Q: What kind of surface does this nanobody cover? The target is a polymerase nucleotidyl transferase domain-containing protein from Candidatus Marsarchaeota.

Target sequence: MGRAKSALLSQKLMLEGAVRFVEKAREKMNIVDVYVFGSRARGDYKDISDIDLVVVARGVDKLSVIERMEALCHIKEPNVEYIVVSEDEWNNPTLGLSKIKEEARRLEELVASLS

Starting nanobody, numbered sequentially rather than by an antibody scheme: EVQLLESGGGEVQPGGSLRLSCAASGFTIEDSWISWYRQAPGKQREWVSTIAYHDYITYAESVKGRFTISRDNAKNTLYLQMSSLRAEDTAVYYCARLIRRRSGGETTLYTVWGQGTLVTVKP

Here is the predicted structure of the unmutated complex.
């Protein structure tokens, strides 16, 4: 069964918003890669669903999760939800991050598939 | 309307254990970013641990391996299990909820604090 046209447009717009978020975030943070997780990675999203990102970054090991959030919170992309993790955390995930990683899809690959 | 109520503090010997609780009302703890902070006399308040959605858990380096954050969604309560306590852990411990408010395309961070519970580890 195919996806509704509105769902495909919603995904495109949210992926475009995520790309804009990442472009601005690279000005503030040494980003290794970005993954989509949650409903937009699983494909069970609604048209109004936020896009959930994992931002994998270097140089964040000394920052609390709150400090990492604060570094990017002023970026004006209202539909983007995010967490910031280190390379070590991403490569050696705890239980909760491990569940996120199981469903995660690389943002770059999702964007490339938009033709 | 949003309230956080800490309990479980007290006096303990070095090497001892305590379990702190934070009863939440006015919101659902399951879908929230909620943290423990602490403040020793004469020092800045410092972050201890956070639990976020999908039970994504992080700890300050100073407490890793000794403290465990958890929640009971049915009781709408956050916990901090502290073990191998040291004199340096003496502080008032605060439960805090992080709220992201969006208005006019701008995101601000807003924190709701509990009243705190005192933990004293005898020297």
């Amino acid at each position: 069964m195919g996806r509704a046209k509105s769902a495909l447009l919603s995904q495109k717009l949210m992926l475009e918003g995520a790309v804009r978020f990442v472009e601005k975030a690279r000005e503030k943070m040494n980003i290794v890669d970005v993954y989509v997780f949650g409903s937009r990675a699983r494909g069970d999203y609604k048209d109004i669903s936020d896009i959930d990102l994992v931002v994998v970054a270097r140089g964040v090991d000394k920052l609390s999760v709150i400090e990492r959030m604060e570094a990017l919170c002023h970026i004006k992309e209202p539909n983007v939800e995010y967490i910031v993790v280190s390379e070590d955390e991403w490569n050696n995930p705890t239980l909760g991050l491990s569940k996120i990683k199981e469903e995660a899809r690389r943002l770059e690959e999702l964007v490339a598939s938009l033709s | 309307e949003v309230q956080l109520l800490e309990s479980g503090g007290g006096e303990v010997q070095p090497g001892g254990s305590l379990r702190l609780s934070c009863a939440a009302s006015g919101f659902t703890i399951e879908d929230s970013w909620i943290s423990w902070y602490r403040q020793a006399p004469g020092k800045q308040r410092e972050w201890v641990s956070t639990i976020a959605y999908h039970d994504y858990i992080t700890y300050a380096e100073s407490v890793k391996g000794r403290f465990t954050i958890s929640r009971d969604n049915a009781k709408n309560t956050l916990y901090l299990q502290m073990s191998s306590l040291r004199a340096e852990d003496t502080a008032v411990y605060y439960c805090a909820r992080l709220i992201r408010r969006r208005s006019g395309g701008e995101t601000t961070l807003y924190t709701v604090w509990g009243q705190g519970t005192l933990v004293t580890v005898k020297p």

A: It covers a hydrophobic patch where the target's helical V65, I66, M69 and L97 meet I83 and V85 on a strand. The site also takes in the target's loop residue F37 and the charged E70, K76 and E81. All structures and binding changes here are computed predictions, not measurements.

Q: Round 1 is T108S in CDR3. What does it do?

A: The binder's T108 has no stable contact with the target. Predicted affinity is essentially unchanged, so the starting design remains the current lead. Serine makes no lasting contact either, suggesting that the missing methyl group has little to do.

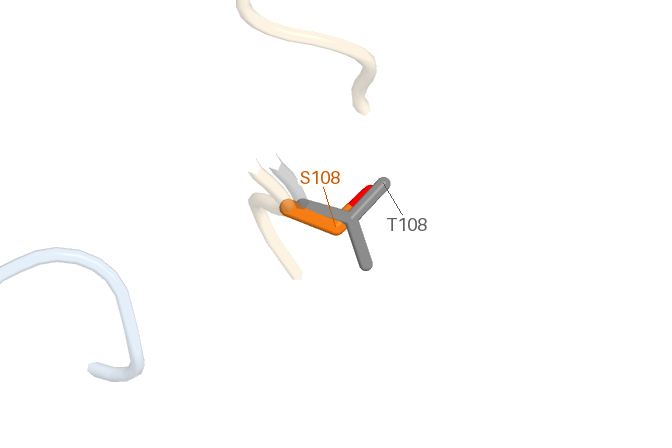
T108S, with the old side chain gray and the new one orange; target residues, blue in other close-ups, are too distant to draw. The close-ups each come from a single predicted structure, whose polar contacts are dashed; only those that persist from model to model count as bonds in the text.

Q: And S35D, in CDR1, for round 2?

A: The binder's S35 just grazes target I66. Predicted affinity decreases sharply, and the variant has no reliable pose. One plausible cause is the cost of burying a charge beside a hydrophobic residue.

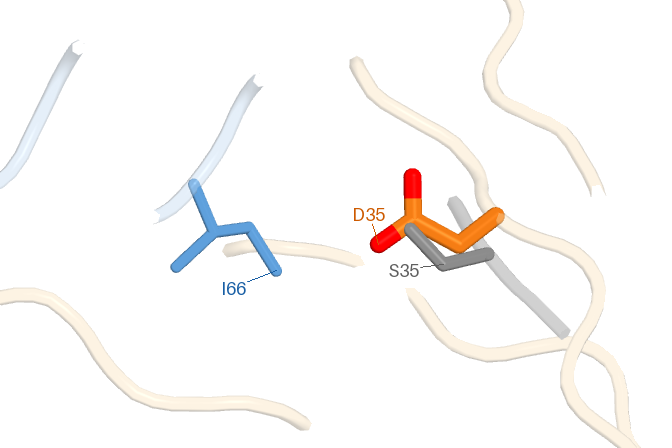
S35D beside target I66.

Q: Round 3 brings A52T, in CDR2. What happens?

A: The binder's A52 makes no consistent target contact. Predicted affinity is much higher, and this becomes the current lead. Threonine has no steady partner either, though binder W33 gains target I66 and binder Y53 leaves target F37. The branched side chain may adjust how neighboring loops sit, but the contacts don't explain so large a gain.

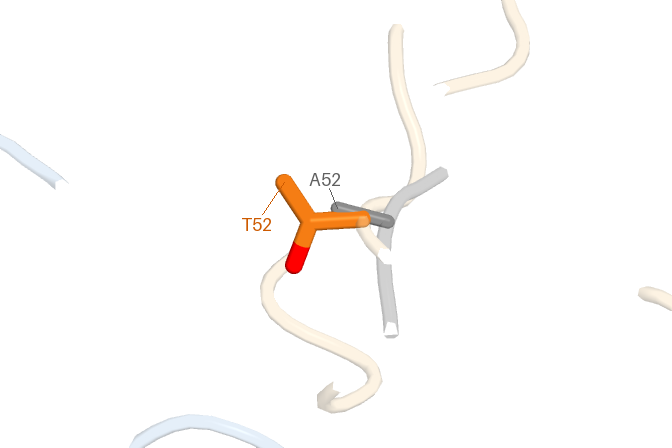
A52T, with no target residue near enough to draw.

Q: How does L109Y fare in round 4?

A: This CDR3 leucine lies against target M69, E70 and C73. With tyrosine, predicted affinity is far lower. The ring keeps M69 and C73 but loses E70, while binder W33 parts from target I66 and binder R100 from target M69. Its bulk probably disturbs the surrounding packing.

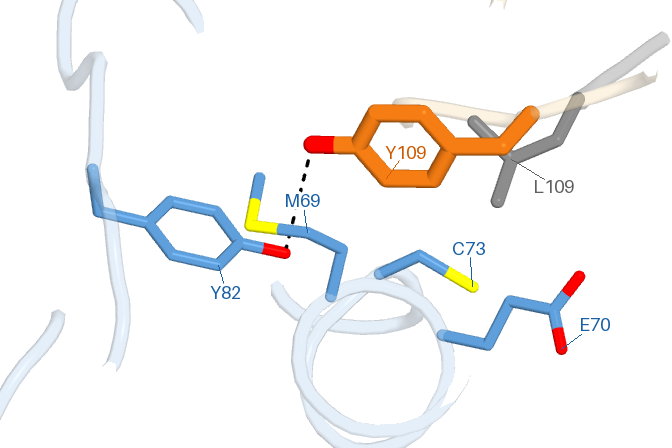
L109Y with target M69, E70, C73 and Y82.

Q: What about Y56N/L109Y in round 5?

A: In the current lead, CDR2's Y56 rests on target V65, I83, V85 and L97 and hydrogen-bonds to E89, while binder L109 sits on the M69 helix. Predicted affinity decreases steeply, and no dependable pose emerges. Asparagine would cover hydrophobic surface poorly, but L109Y is already damaging alone, so the share due to Y56N is unknown.

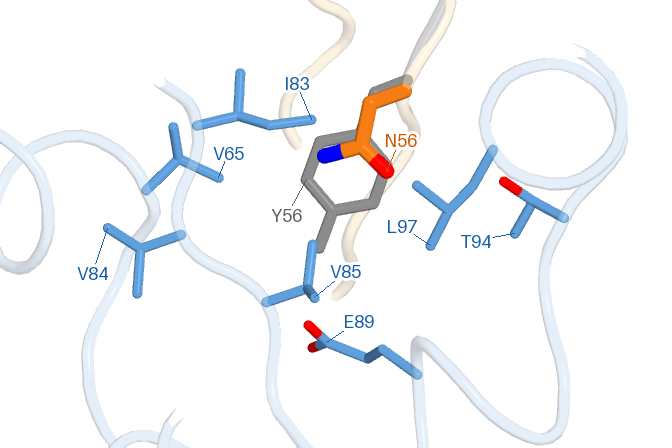
Y56N with target residues including V65, I83, V85, E89 and L97.

Q: Round 6 is E106Q in CDR3. What follows?

A: The binder's E106 forms a salt bridge with target K76. Predicted affinity stays about level, and the swap is not kept. Glutamine only brushes target H74 and K76. The salt bridge seems to add little, as is common where water competes for the charges.

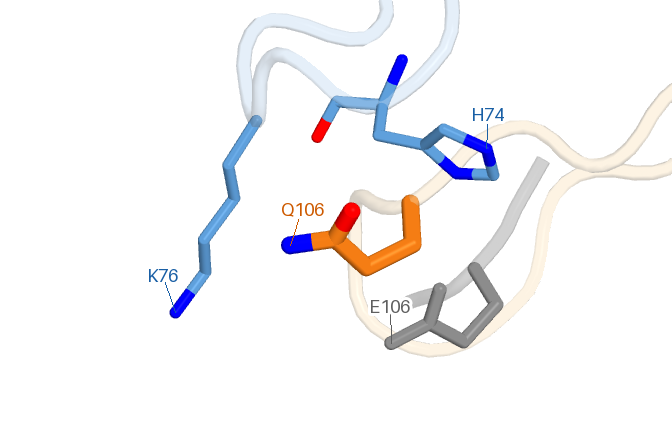
E106Q near target H74 and K76.

Q: And Y56R in round 7?

A: It replaces the binder tyrosine that spans target V65, I83, V85 and L97 and bonds to E89. Predicted affinity is much lower. The variant cannot be placed with confidence, but arginine's charged tip is probably a poor substitute for a ring on this nonpolar patch.

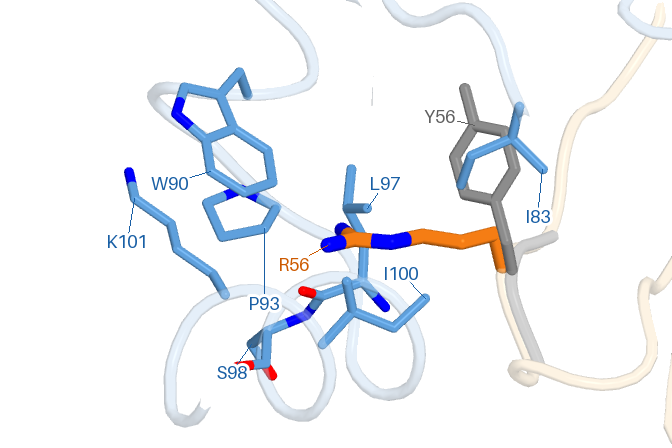
Y56R laid onto the earlier design's pose, with target residues including I83, W90, L97 and I100.

Q: What does Y56F do in round 8?

A: It removes only the hydroxyl, through which binder Y56 reaches target E89. Predicted affinity decreases. Phenylalanine still covers target V65, I83, V85 and L97, so the lost hydrogen bond is the likely cost, and the retained ring may explain why the loss is milder than with arginine.

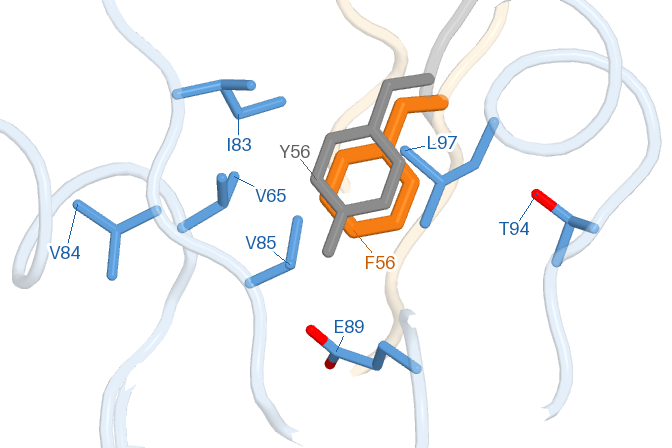
Y56F among target residues including V65, I83, V85, E89 and L97.

Q: Round 9 is L109I. How does it compare?

A: The binder's leucine touches target M69, E70 and C73. Its isomer gives lower predicted affinity. Isoleucine meets the same residues, so the contacts offer no explanation, though branching nearer the backbone may fit the helix less well.

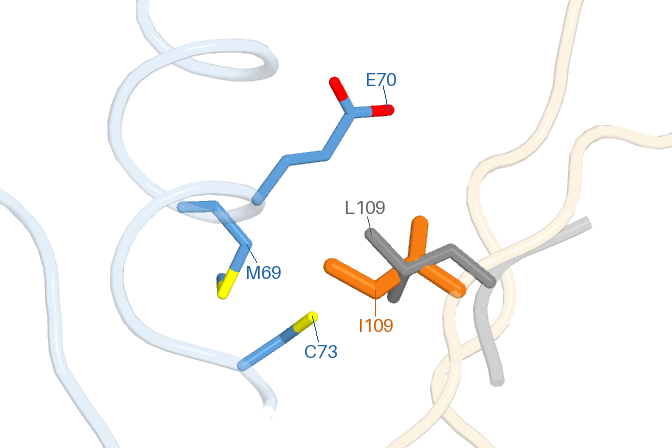
L109I against target M69, E70 and C73.

Q: What comes of H54S, in CDR2, in round 10?

A: The binder's H54 leans on target F37. Predicted affinity is lower. Serine still reaches F37, but presumably offers that aromatic ring less surface than histidine does.

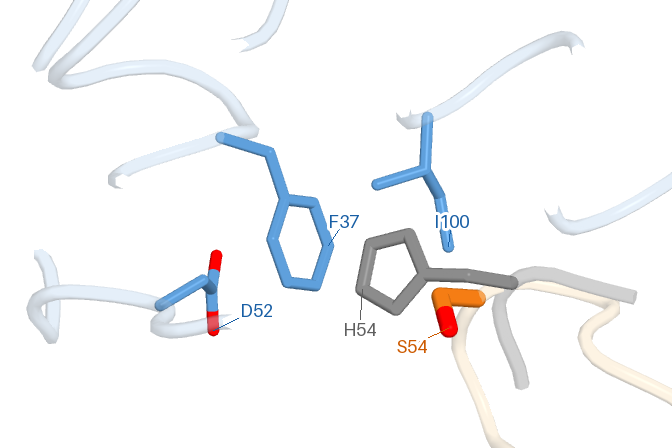
H54S with target F37, D52 and I100.

Q: And H54K in round 11?

A: The same histidine on target F37 gives way to a long, charged side chain. Predicted affinity decreases here too. Lysine also touches F37, which suggests that reach is not enough and that histidine's flat ring suits this spot.

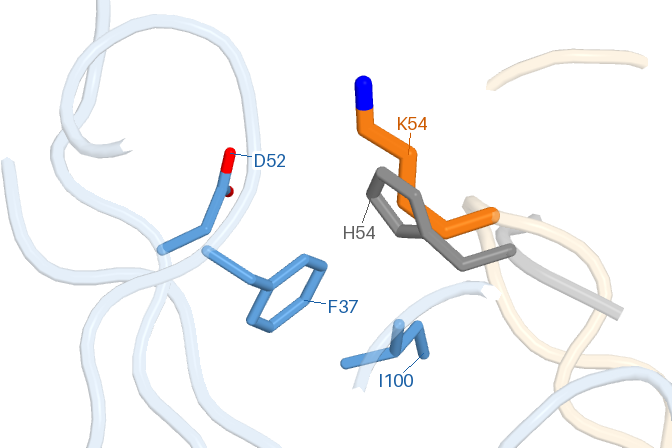
H54K with target F37, D52 and I100.

Q: Round 12 combines H54N/L109M. What is the result?

A: Binder H54 starts on target F37, and binder L109 on target M69, E70 and C73. The pair has lower predicted affinity. Asparagine keeps F37 and adds target I100, and methionine retains all of leucine's partners. Subtler differences in shape may be responsible, but neither swap can be singled out.

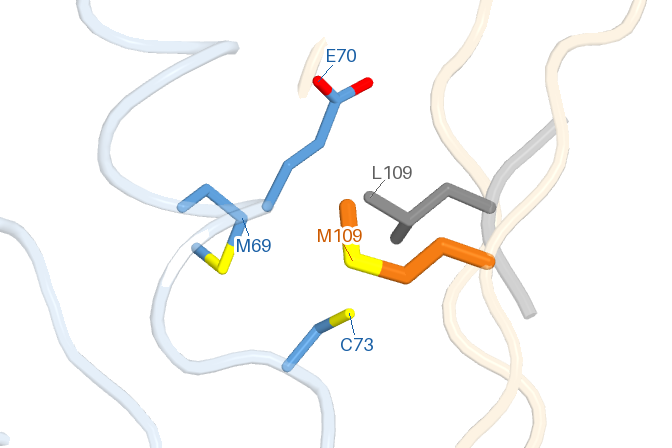
L109M against target M69, E70 and C73.

Q: What about L98H/T108S, both in CDR3, in round 13?

A: Binder L98 contacts target I66, while T108 has no regular partner. Predicted affinity increases, and both swaps join A52T in the current lead. Histidine stays on I66, and serine skims target C73. The backbone of binder G105 gains a hydrogen bond to target K76, while binder L109 loses C73.

T108S alone was neutral, which points toward the histidine, perhaps through a shift in the loop. That comparison predates A52T, however, and L98H is not seen alone, so the gain belongs to the pair.

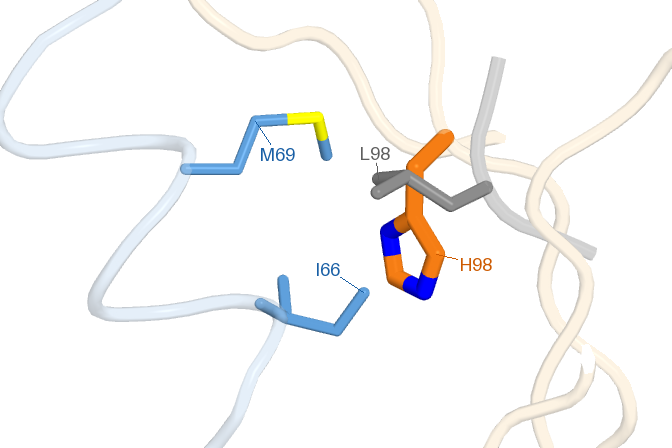
L98H beside target I66 and M69.

Q: How does round 14, Y56L/L109M, turn out?

A: Binder Y56 now covers target V65, I83, V85 and L97 without the E89 bond, and binder L109 touches target M69 and E70. Predicted affinity is lower than the current lead's. Leucine at 56 holds only I83 and L97, while methionine adds target C73. Binder R102 gains a salt bridge to target E81, and binder E106 meets target K76 as the G105 bond disappears. Thinner coverage of the hydrophobic patch is a plausible cause, though the swaps aren't separated.

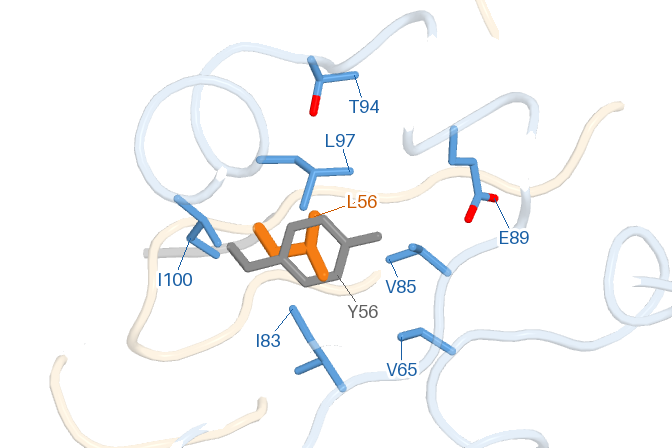
Y56L with target residues including V65, I83, V85 and L97.

Q: And H54N/Y56L in round 15?

A: These replace the binder rings on target F37 and on the V65, I83, V85 and L97 patch. Predicted affinity decreases. Asparagine stays on F37, and leucine again misses V65 and V85. New contacts from binder T58 to target V65 and binder R100 to target Y82 apparently fail to compensate. Losing either ring could contribute.

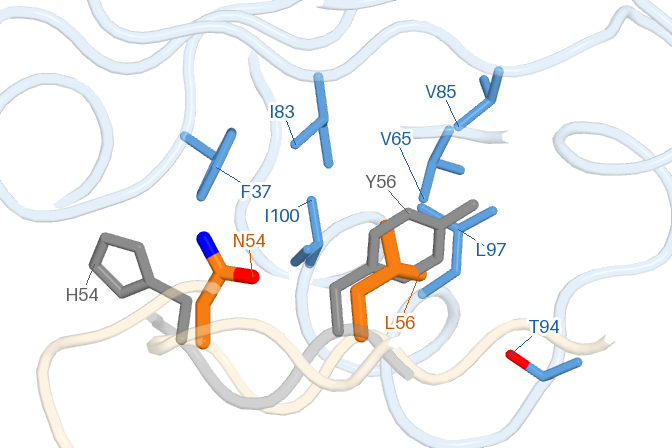
H54N/Y56L with target residues including F37, V65, I83, V85 and L97.

Q: Round 16 is W33E/T50H. What does that change?

A: CDR1's W33 spreads across target V65, I66, M69 and I83, and CDR2's T50 touches V65 and I66. Predicted affinity is far lower. Glutamate retains only M69, whereas histidine keeps both of threonine's partners. Trading a broad ring for a charge on hydrophobic surface is a likely cost, although crowding by histidine may also matter.

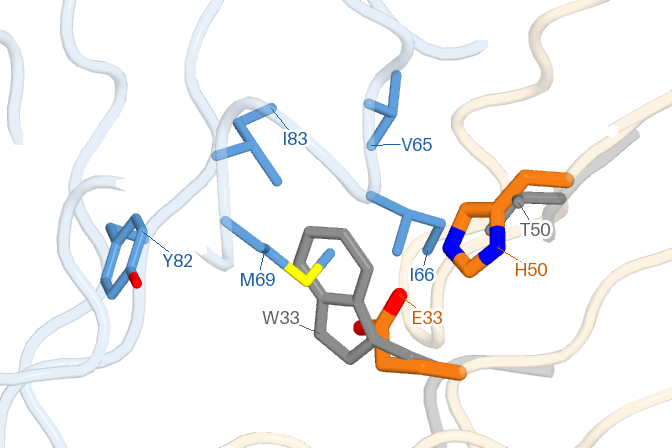
W33E/T50H with target V65, I66, M69, Y82 and I83.

Q: What happens with R102V/E106S in round 17?

A: In the current lead's CDR3, R102 lightly touches target P78 and E106 has no persistent contact. Predicted affinity is about the same, and the swaps are not carried forward. Valine finds no stable partner and serine just reaches target K76, so both positions seem peripheral.

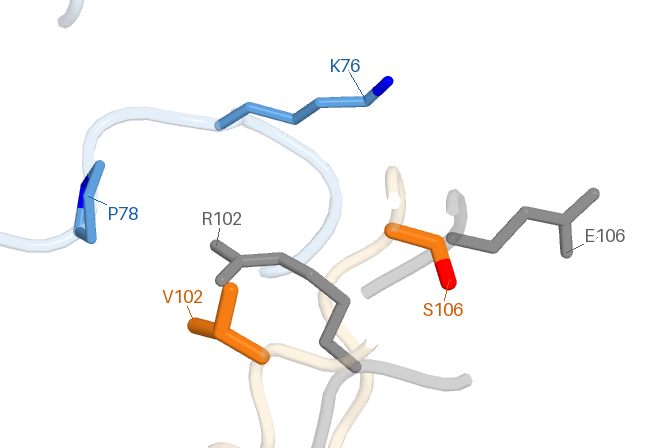
R102V/E106S near target K76 and P78.

Q: Which design ranks highest overall?

A: The one carrying A52T/L98H/T108S. Its predicted affinity is much higher than the starting design's, and its interface is modelled with confidence.

Its sequence: EVQLLESGGGEVQPGGSLRLSCAASGFTIEDSWISWYRQAPGKQREWVSTITYHDYITYAESVKGRFTISRDNAKNTLYLQMSSLRAEDTAVYYCARHIRRRSGGETSLYTVWGQGTLVTVKP

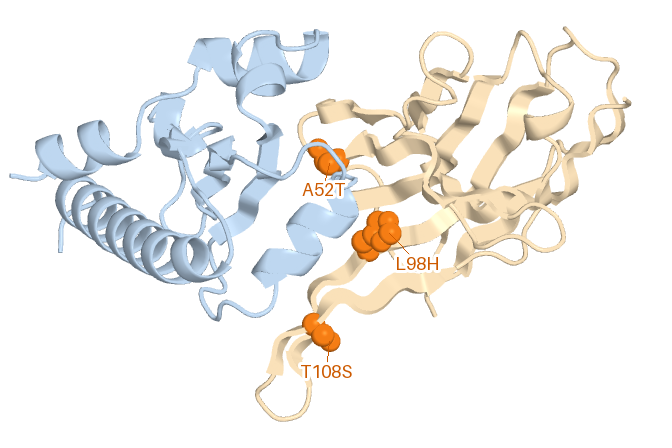
The final complex, with the target pale blue, the binder pale orange and side chains that differ from the start as orange spheres.

Q: So what does this target want from a binder?

A: The predictions favor broad rings over its hydrophobic patch: binder W33 across target V65, I66, M69 and I83, and binder Y56 across target V65, I83, V85 and L97. Tyrosine outranks phenylalanine there, although its bond to target E89 is absent from the best design. They also favor histidine at binder 54 against target F37, and leucine at binder 109 against target M69 and E70. Threonine at binder 52 seems to help indirectly, and histidine at 98 is favored together with serine at 108.

Binder positions 102 and 106 tolerate losing their charges. The predictions disfavor new charges near the hydrophobic patch, at binder 35, 56 and probably 33, as well as a bulky ring at 109. Even swaps that keep the same partners can lower predicted affinity, so side-chain shape appears to matter along with contact.